The target is the hydrogenase maturation factor HypA from Thermodesulfobacteriota.

Target sequence: MHELPITESILKIILKHAAKNNVQKVVKVRLKIGRLCDLEEEWIQNYFSYLSRGTVAEGATIEVQHVPAVFECPSCGRTYEIDKSCPLMVKCPSCGCEEGNIISGREYMVSEMEVY

Starting minibinder: MANPNEHHGGKGIYYEFRTKSESTAYRVLAKIFALGADPFLIYEPEEDGELYFVVTFRKDSLSEKAVNAIKAEYPDVEVEEVVFEN

Predicted structure:
Amino acid sequence: MHELPITESILKIILKHAAKNNVQKVVKVRLKIGRLCDLEEEWIQNYFSYLSRGTVAEGATIEVQHVPAVFECPSCGRTYEIDKSCPLMVKCPSCGCEEGNIISGREYMVSEMEVY
Amino acid sequence: MANPNEHHGGKGIYYEFRTKSESTAYRVLAKIFALGADPFLIYEPEEDGELYFVVTFRKDSLSEKAVNAIKAEYPDVEVEEVVFEN
Repeated sequence: MHELPITESILKIILKHAAKNNVQKVVKVRLKIGRLCDLEEEWIQNYFSYLSRGTVAEGATIEVQHVPAVFECPSCGRTYEIDKSCPLMVKCPSCGCEEGNIISGREYMVSEMEVY
Repeated sequence: MANPNEHHGGKGIYYEFRTKSESTAYRVLAKIFALGADPFLIYEPEEDGELYFVVTFRKDSLSEKAVNAIKAEYPDVEVEEVVFEN
């Protein structure tokens, strides 16, 4: 589990942006988080609240939007989205190859900030 | 109130593999995952609106030899060590 280092990395991004743009207060942060990320959202808010104390981001609300898991077939080049509810049988729907390369769904990204 | 230091927060020393290529970042992430580590990927914005893609994983989860092999395969990827101690 990487909740602390992930949240700390996110906060650094937020504070760097805030400093550069002379932001007075960060009110809300929207994150895009990949569907294959193994992170509990409740813990990210708790770690953020703890780490942000004394900064312009203190008390900001964290809002999460999930990003679909997408693979690319190395055999035929087809991209395909996987259903996280049935992860045991991941195959290319076009050719049946089981060796897909992940191209989306494992990222953490700060996508929006509401500030004043 | 939960104290993050009392939970499995993952503090310690990490590698950060930083690249401007999203596809390279995912190849590095997949290789690190296949070697038994547990990497995560942060999209880090630059001033000009471009993104760096930062693959992060625990230093102690792979041997130095394995890490050096990845560095040799992806010589344009910037590598740093960071400490998460909060």

All structures and outcomes described here are computer predictions, not laboratory measurements.

The first trial made the replacement Gly10Leu in a binder loop, where the glycine had only grazed the target's Met1 and Pro5. The variant underperformed the starting design in silico by a wide margin. Leucine found no stable contact, and although binder Asn86 reached target Leu4, the binder's N-terminal segment lost packing against target Trp43 and Tyr50. The loop may need glycine's small size or backbone freedom to lie against the target. The starting design remained the parent sequence.

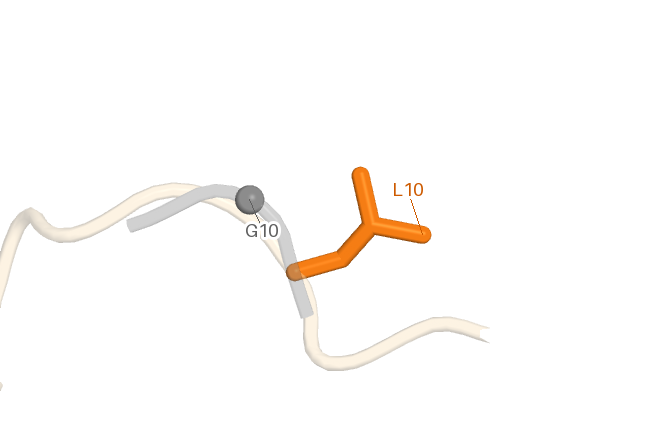
Gly10Leu, with the old binder laid onto the new pose and no target residue close enough to draw; close-ups show old side chains in gray, new ones in orange and target residues in blue. Only one of the repeated predictions is pictured each time, with dashes for its possible hydrogen bonds; the discussion ignores those that don't recur across predictions.

Next came Ala30Thr, in the binder's first helix, where alanine had no steady contact with the target. This design outperformed the parent sequence in silico and took its place. Threonine lightly touched target Ile102, while binder Ala2 lost its packing on target Trp43. A slightly longer side chain bearing a hydroxyl may have helped bridge the gap, though so faint a contact explains little.

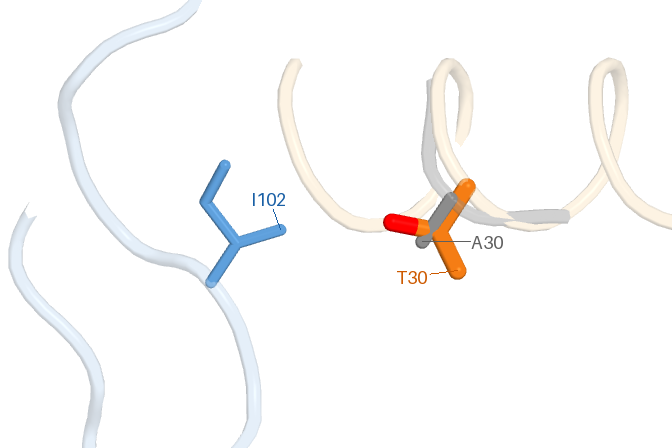
Ala30Thr, shown with target Ile102.

The third trial combined Ala34Tyr and Leu41Ile. Ala34, in the same helix, had no lasting target contact. Leu41, in the binder's second strand, packed against target Glu107 and paired its backbone with target Tyr108. Together the replacements outperformed the parent sequence in silico, and both were carried forward.

Tyr34 packed against target Leu88 and Glu99 and hydrogen-bonded to the backbone of Gly100. Ile41 kept the leucine's contacts and added backbone pairing with target Arg106. Elsewhere, binder His7 gained hydrogen bonds to target Tyr47, while binder Tyr26 lost contacts along target Ser104 to Arg106. Tyrosine's reach and isoleucine's preference for strands could both have helped, but this trial could not separate them.

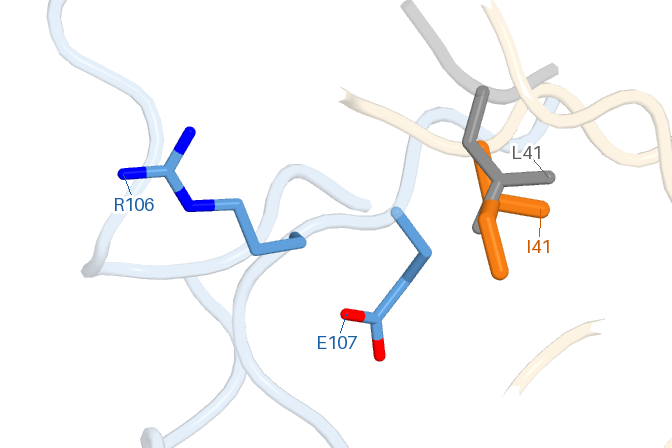
Leu41Ile, shown with target Arg106 and Glu107.

Tyr52Leu changed a residue in the binder's third strand that had no steady contact with the target. In silico, the result was about level with the parent sequence, which was retained. Leucine did not engage the target either. Binder Asn86 gained packing on target Leu51 and binder Glu46 lost a salt bridge to target Lys16, with no apparent net effect.

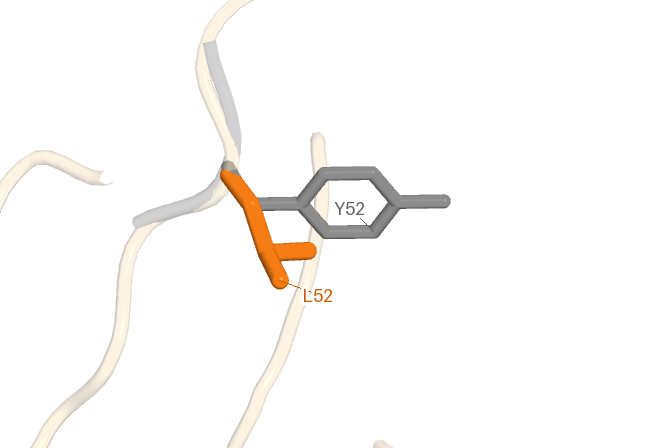
Tyr52Leu, with no target residue near enough to be drawn.

Lys11Ala shortened a binder loop residue that packed against target Leu4. The variant roughly matched the parent sequence in silico and was not kept. Alanine only brushed Leu4, which suggests that the packing supplied by lysine's long hydrocarbon stem was dispensable.

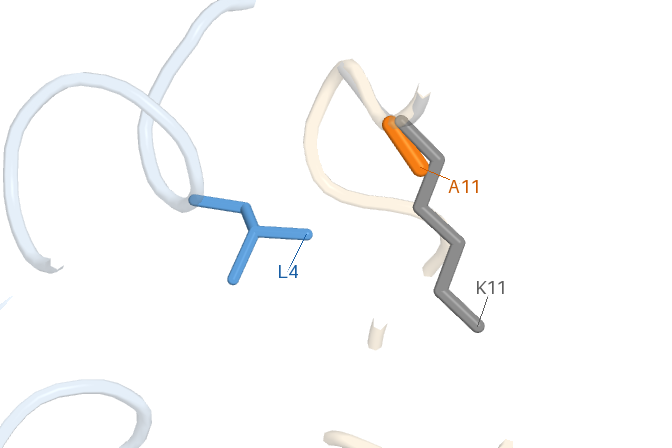
Lys11Ala, shown with target Leu4.

The sixth trial paired Glu46Gln with Asp76Glu. Glu46, in the binder's second strand, formed a salt bridge with target Lys16, whereas Asp76 lay in a loop without steady target contact. The pair made no appreciable difference in silico, so the parent sequence stood. Neither new residue held a contact, though binder His7 gained a hydrogen bond to target Trp43. Neutral glutamine cannot form a salt bridge, so that bridge probably contributed little, as is common for charge pairs exposed to water.

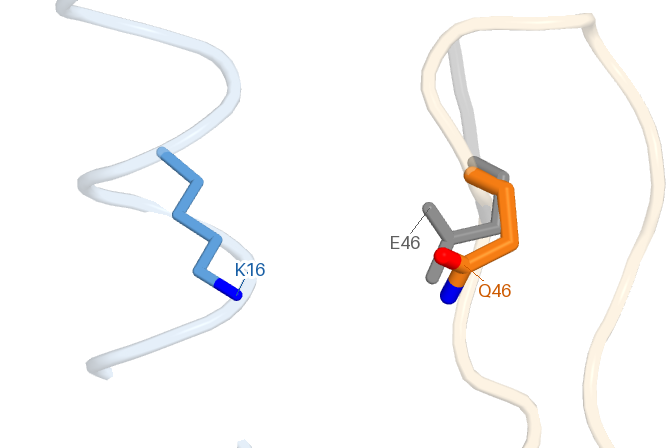
Glu46Gln, shown with target Lys16.

Tyr14Ile altered the binder's first strand, where tyrosine hydrogen-bonded to target His2 and packed against both His2 and Pro5. This replacement underperformed severely in silico and was dropped. Isoleucine barely reached Pro5 and lost His2 altogether. Binder Pro4 and His7 also lost contacts with the target helix carrying Trp43, Asn46 and Tyr47, and new packing by binder Phe33 and Phe40 did not compensate. Isoleucine is hydrophobic, but it lacks the flat ring, length and hydroxyl that probably let tyrosine hold the target's N-terminus.

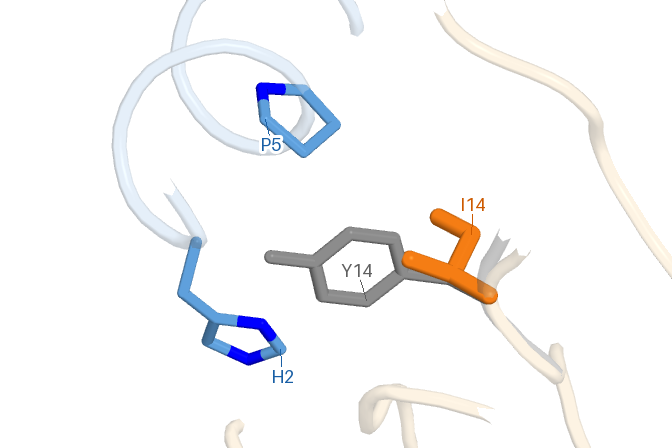
Tyr14Ile, shown with target His2 and Pro5.

At the binder's own N-terminus, Met1Asn replaced a residue that just touched target Asn46. Performance in silico was essentially unchanged, as was the parent sequence. Asparagine made a similarly faint contact with target Trp43, consistent with a loose chain end whose side chain matters little.

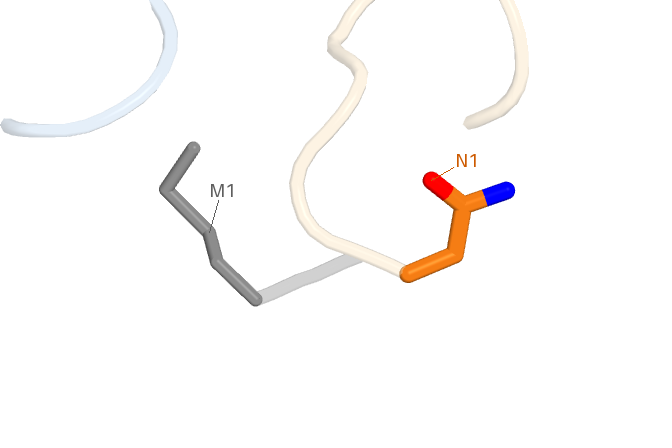
Met1Asn, with the old binder laid onto the new pose and no target residue close enough to draw.

Glu44Asp trimmed an acidic side chain in the binder's second strand that packed against target Ile13. The design finished on a par with the parent sequence in silico and was set aside. Aspartate still touched Ile13 and formed a salt bridge with target Lys16, which also hydrogen-bonded to the backbone of binder Pro45. Adding polar contacts to this lysine thus brought no clear benefit, perhaps because water satisfies it about as well.

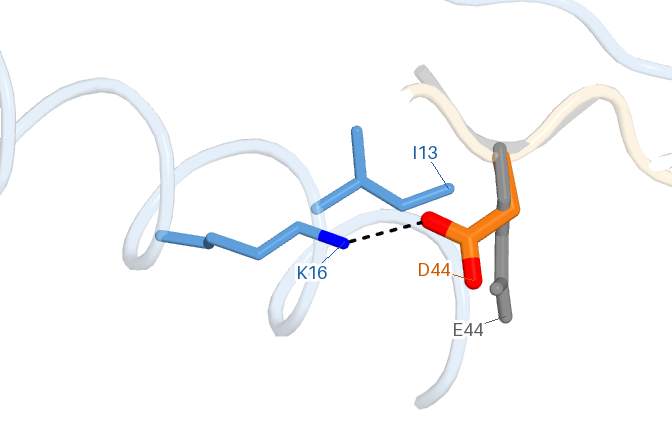
Glu44Asp, shown with target Ile13 and Lys16.

The tenth trial introduced His8Phe and Phe40Met. His8, in the binder's N-terminal loop, grazed target Tyr47, while Phe40, in the second strand, packed against target His2, Ile6 and Tyr108. The combination heavily underperformed the parent sequence in silico and was discarded.

Phe8 made no stable contact. Met40 kept Ile6 and Tyr108 and reached target Cys37 and Leu39, but lost His2. Binder Pro4 and His7 again gave up contacts with the target helix. Flexible methionine may be a poor substitute for a rigid ring here, or Phe8 may have disturbed the loop; either could account for the decline.

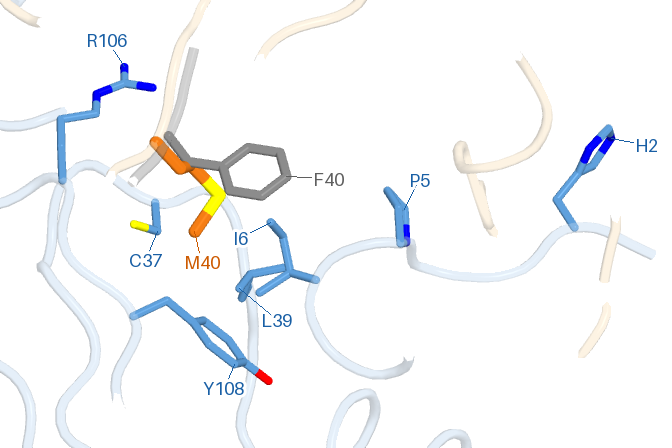
Phe40Met, shown with target His2, Pro5, Ile6, Cys37, Leu39 and Tyr108 among the nearby residues.

Ile70Leu exchanged one hydrophobic side chain for its isomer in the binder's second helix, at a position without steady target contact. It neither outperformed nor underperformed the parent sequence in silico to any clear degree, and was not adopted. Leucine also stayed clear of the target. Contacts appeared elsewhere, including binder Phe33 against target Phe71, without shifting the outcome.

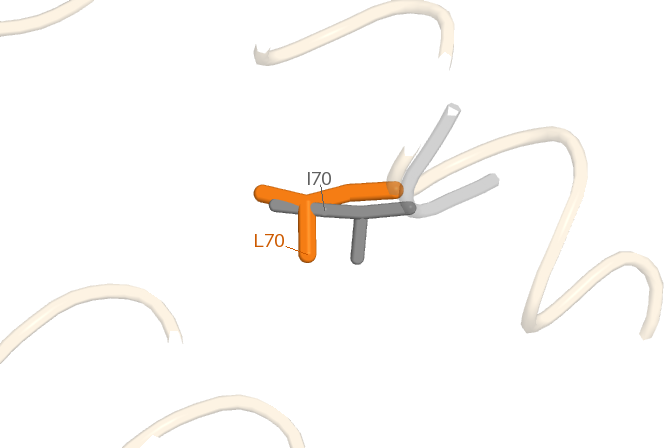
Ile70Leu, with no target residue within drawing range.

Tyr34Met and Phe84Leu were then tried together. Binder Tyr34 packed against target Leu88 and Glu99 and hydrogen-bonded to the Gly100 backbone. Phe84, in the binder's fourth strand, rested on target Leu4, Pro5 and Glu8. In silico, this variant underperformed by a large margin, leaving the parent sequence in place.

Met34 only skimmed Leu88 and Gly100, and Leu84 retained Pro5 alone. Binder Pro4 and His7 lost contacts too. Both replacements exchanged a broad ring for a smaller, nonaromatic side chain, so reduced surface coverage is a plausible cause, although the share of each is unknown.

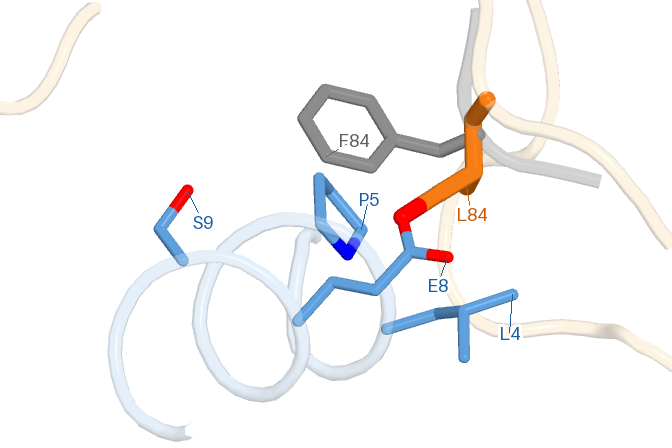
Phe84Leu, shown with target Leu4, Pro5, Glu8 and Ser9.

Ala2Pro changed a residue near the binder's N-terminus that packed against target Trp43. The two designs performed about equally in silico, and the parent sequence was kept. Proline packed against the same tryptophan, suggesting that either small nonpolar residue served and that stiffening the backbone here added little.

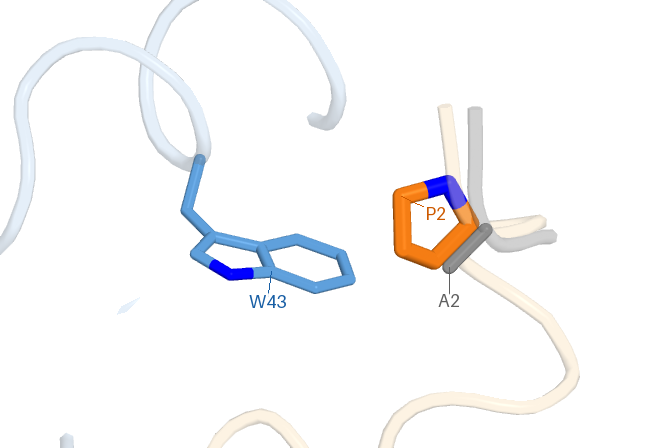
Ala2Pro, shown with target Trp43.

Tyr34Asn was made on its own, replacing the binder helix residue that contacted target Leu88, Glu99 and Gly100. It underperformed the parent sequence in silico and was rejected. Asparagine held no steady contact, and binder Pro4 lost packing on target Asn46 and Tyr47, although binder Tyr26 regained contacts with target Ser104 and Glu107. Asparagine can form hydrogen bonds but is probably too short to reach this patch. This single replacement supported a contribution from Tyr34 itself, likely through its length and ring surface.

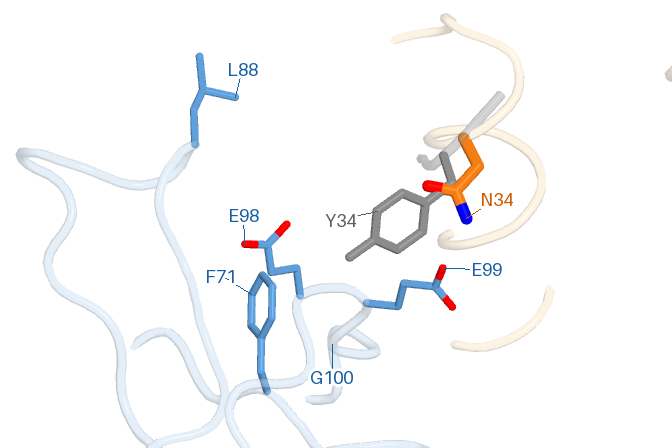
Tyr34Asn, shown with target Phe71, Leu88, Glu98, Glu99 and Gly100.

Another trial combined Phe40Leu and Phe84Val. Binder Phe40 packed against target His2, Ile6 and Tyr108, and binder Phe84 against target Leu4, Pro5 and Glu8. The variant drastically underperformed in silico, and the parent sequence carried on. No reliable binding pose was predicted, so new contacts could not be assigned. Shrinking both side chains may have removed too much packing around the target's N-terminal helix, but neither replacement could be blamed individually.

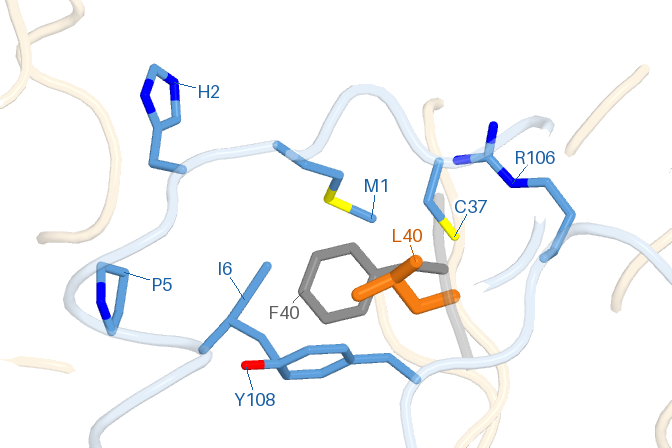
Phe40Leu, shown with nearby target residues including His2, Pro5, Ile6 and Tyr108.

Tyr26Arg was paired with Ile41Tyr. Tyr26, in the binder's first helix, packed against target Ile102 and Ile103. Binder Ile41 paired its backbone with target Arg106 and Tyr108 and packed against Glu107. Relative to the parent sequence, the design underperformed sharply in silico and was not retained.

Arg26 kept Ile103 but lost Ile102, while Tyr41 preserved the isoleucine's contacts, and binder Phe33 even gained packing on target Phe71 and Pro87. These changes do not readily explain so large a decline. A charge beside the target's isoleucines or extra bulk at position 41 might have been responsible.

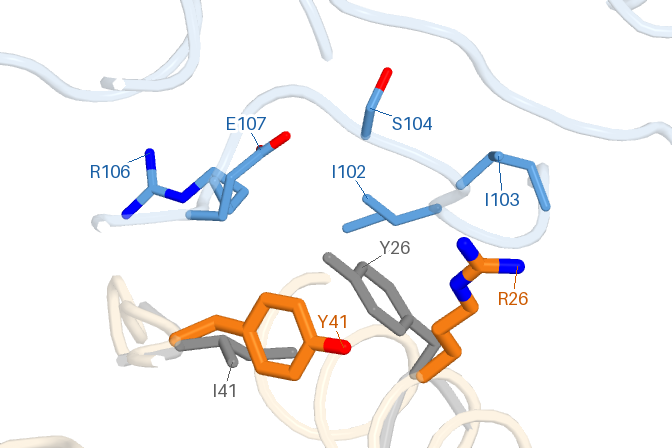
Tyr26Arg and Ile41Tyr, shown with target Ile102, Ile103, Ser104, Arg106 and Glu107.

Phe33Tyr added a hydroxyl to a ring in the binder's first helix that packed against target Leu88 and Ile102. The outcome in silico was much the same as for the parent sequence, which stayed. Tyrosine kept Ile102 but lost Leu88, and its hydroxyl found no hydrogen-bond partner on the target, which may explain why it offered no advantage.

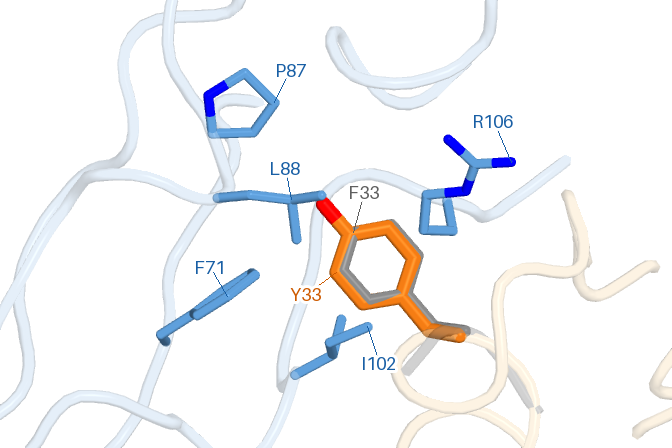
Phe33Tyr, shown with target Phe71, Pro87, Leu88, Ile102 and Arg106.

The best design overall was the one from the third trial, carrying Ala30Thr, Ala34Tyr and Leu41Ile. It outperformed the starting design in silico and had a confidently predicted interface, in which binder Thr30 hydrogen-bonded to the backbone of target Ile102.

Final sequence: MANPNEHHGGKGIYYEFRTKSESTAYRVLTKIFYLGADPFIIYEPEEDGELYFVVTFRKDSLSEKAVNAIKAEYPDVEVEEVVFEN

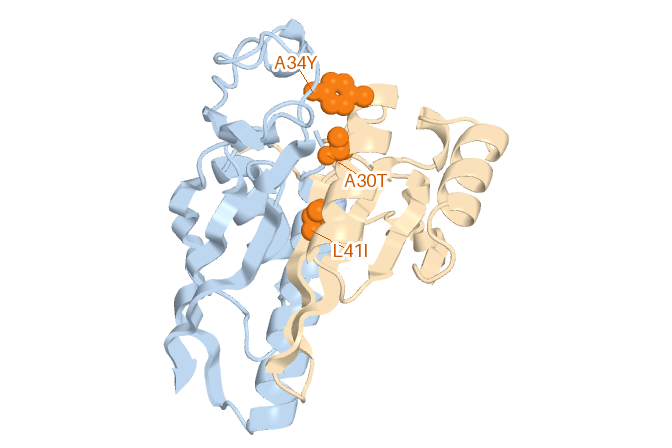
The final complex, with the target in pale blue, the binder in pale orange and side chains that differ from the start as orange spheres.

Taken together, the predictions favored a binder whose second strand paired with the target's backbone at Arg106 and Tyr108, through binder Ile41 and Tyr43, with aromatic side chains on either side. At the target's N-terminus, they favored binder Tyr14 for its packing and hydrogen bond with His2. They also favored keeping Phe40 and Phe84, though these were changed only in combinations. Across the target surface from Leu88 to Ile103, they favored a small threonine at binder position 30 and a long, hydrogen-bonding tyrosine at 34. Phenylalanine or tyrosine served at 33, and the case for Tyr26 rested on a paired trial.

The predictions argued against leucine in place of binder Gly10, against exchanging the interface rings for smaller or aliphatic side chains, and against combining arginine at 26 with tyrosine at 41. Several unfavorable variants also loosened the binder's N-terminal loop from the target helix bearing Trp43 and Tyr47, making that contact worth preserving. Adjusting salt bridges to target Lys16, or making the tested replacements at binder positions 1, 2, 11, 52, 70 and 76, left predicted binding about the same.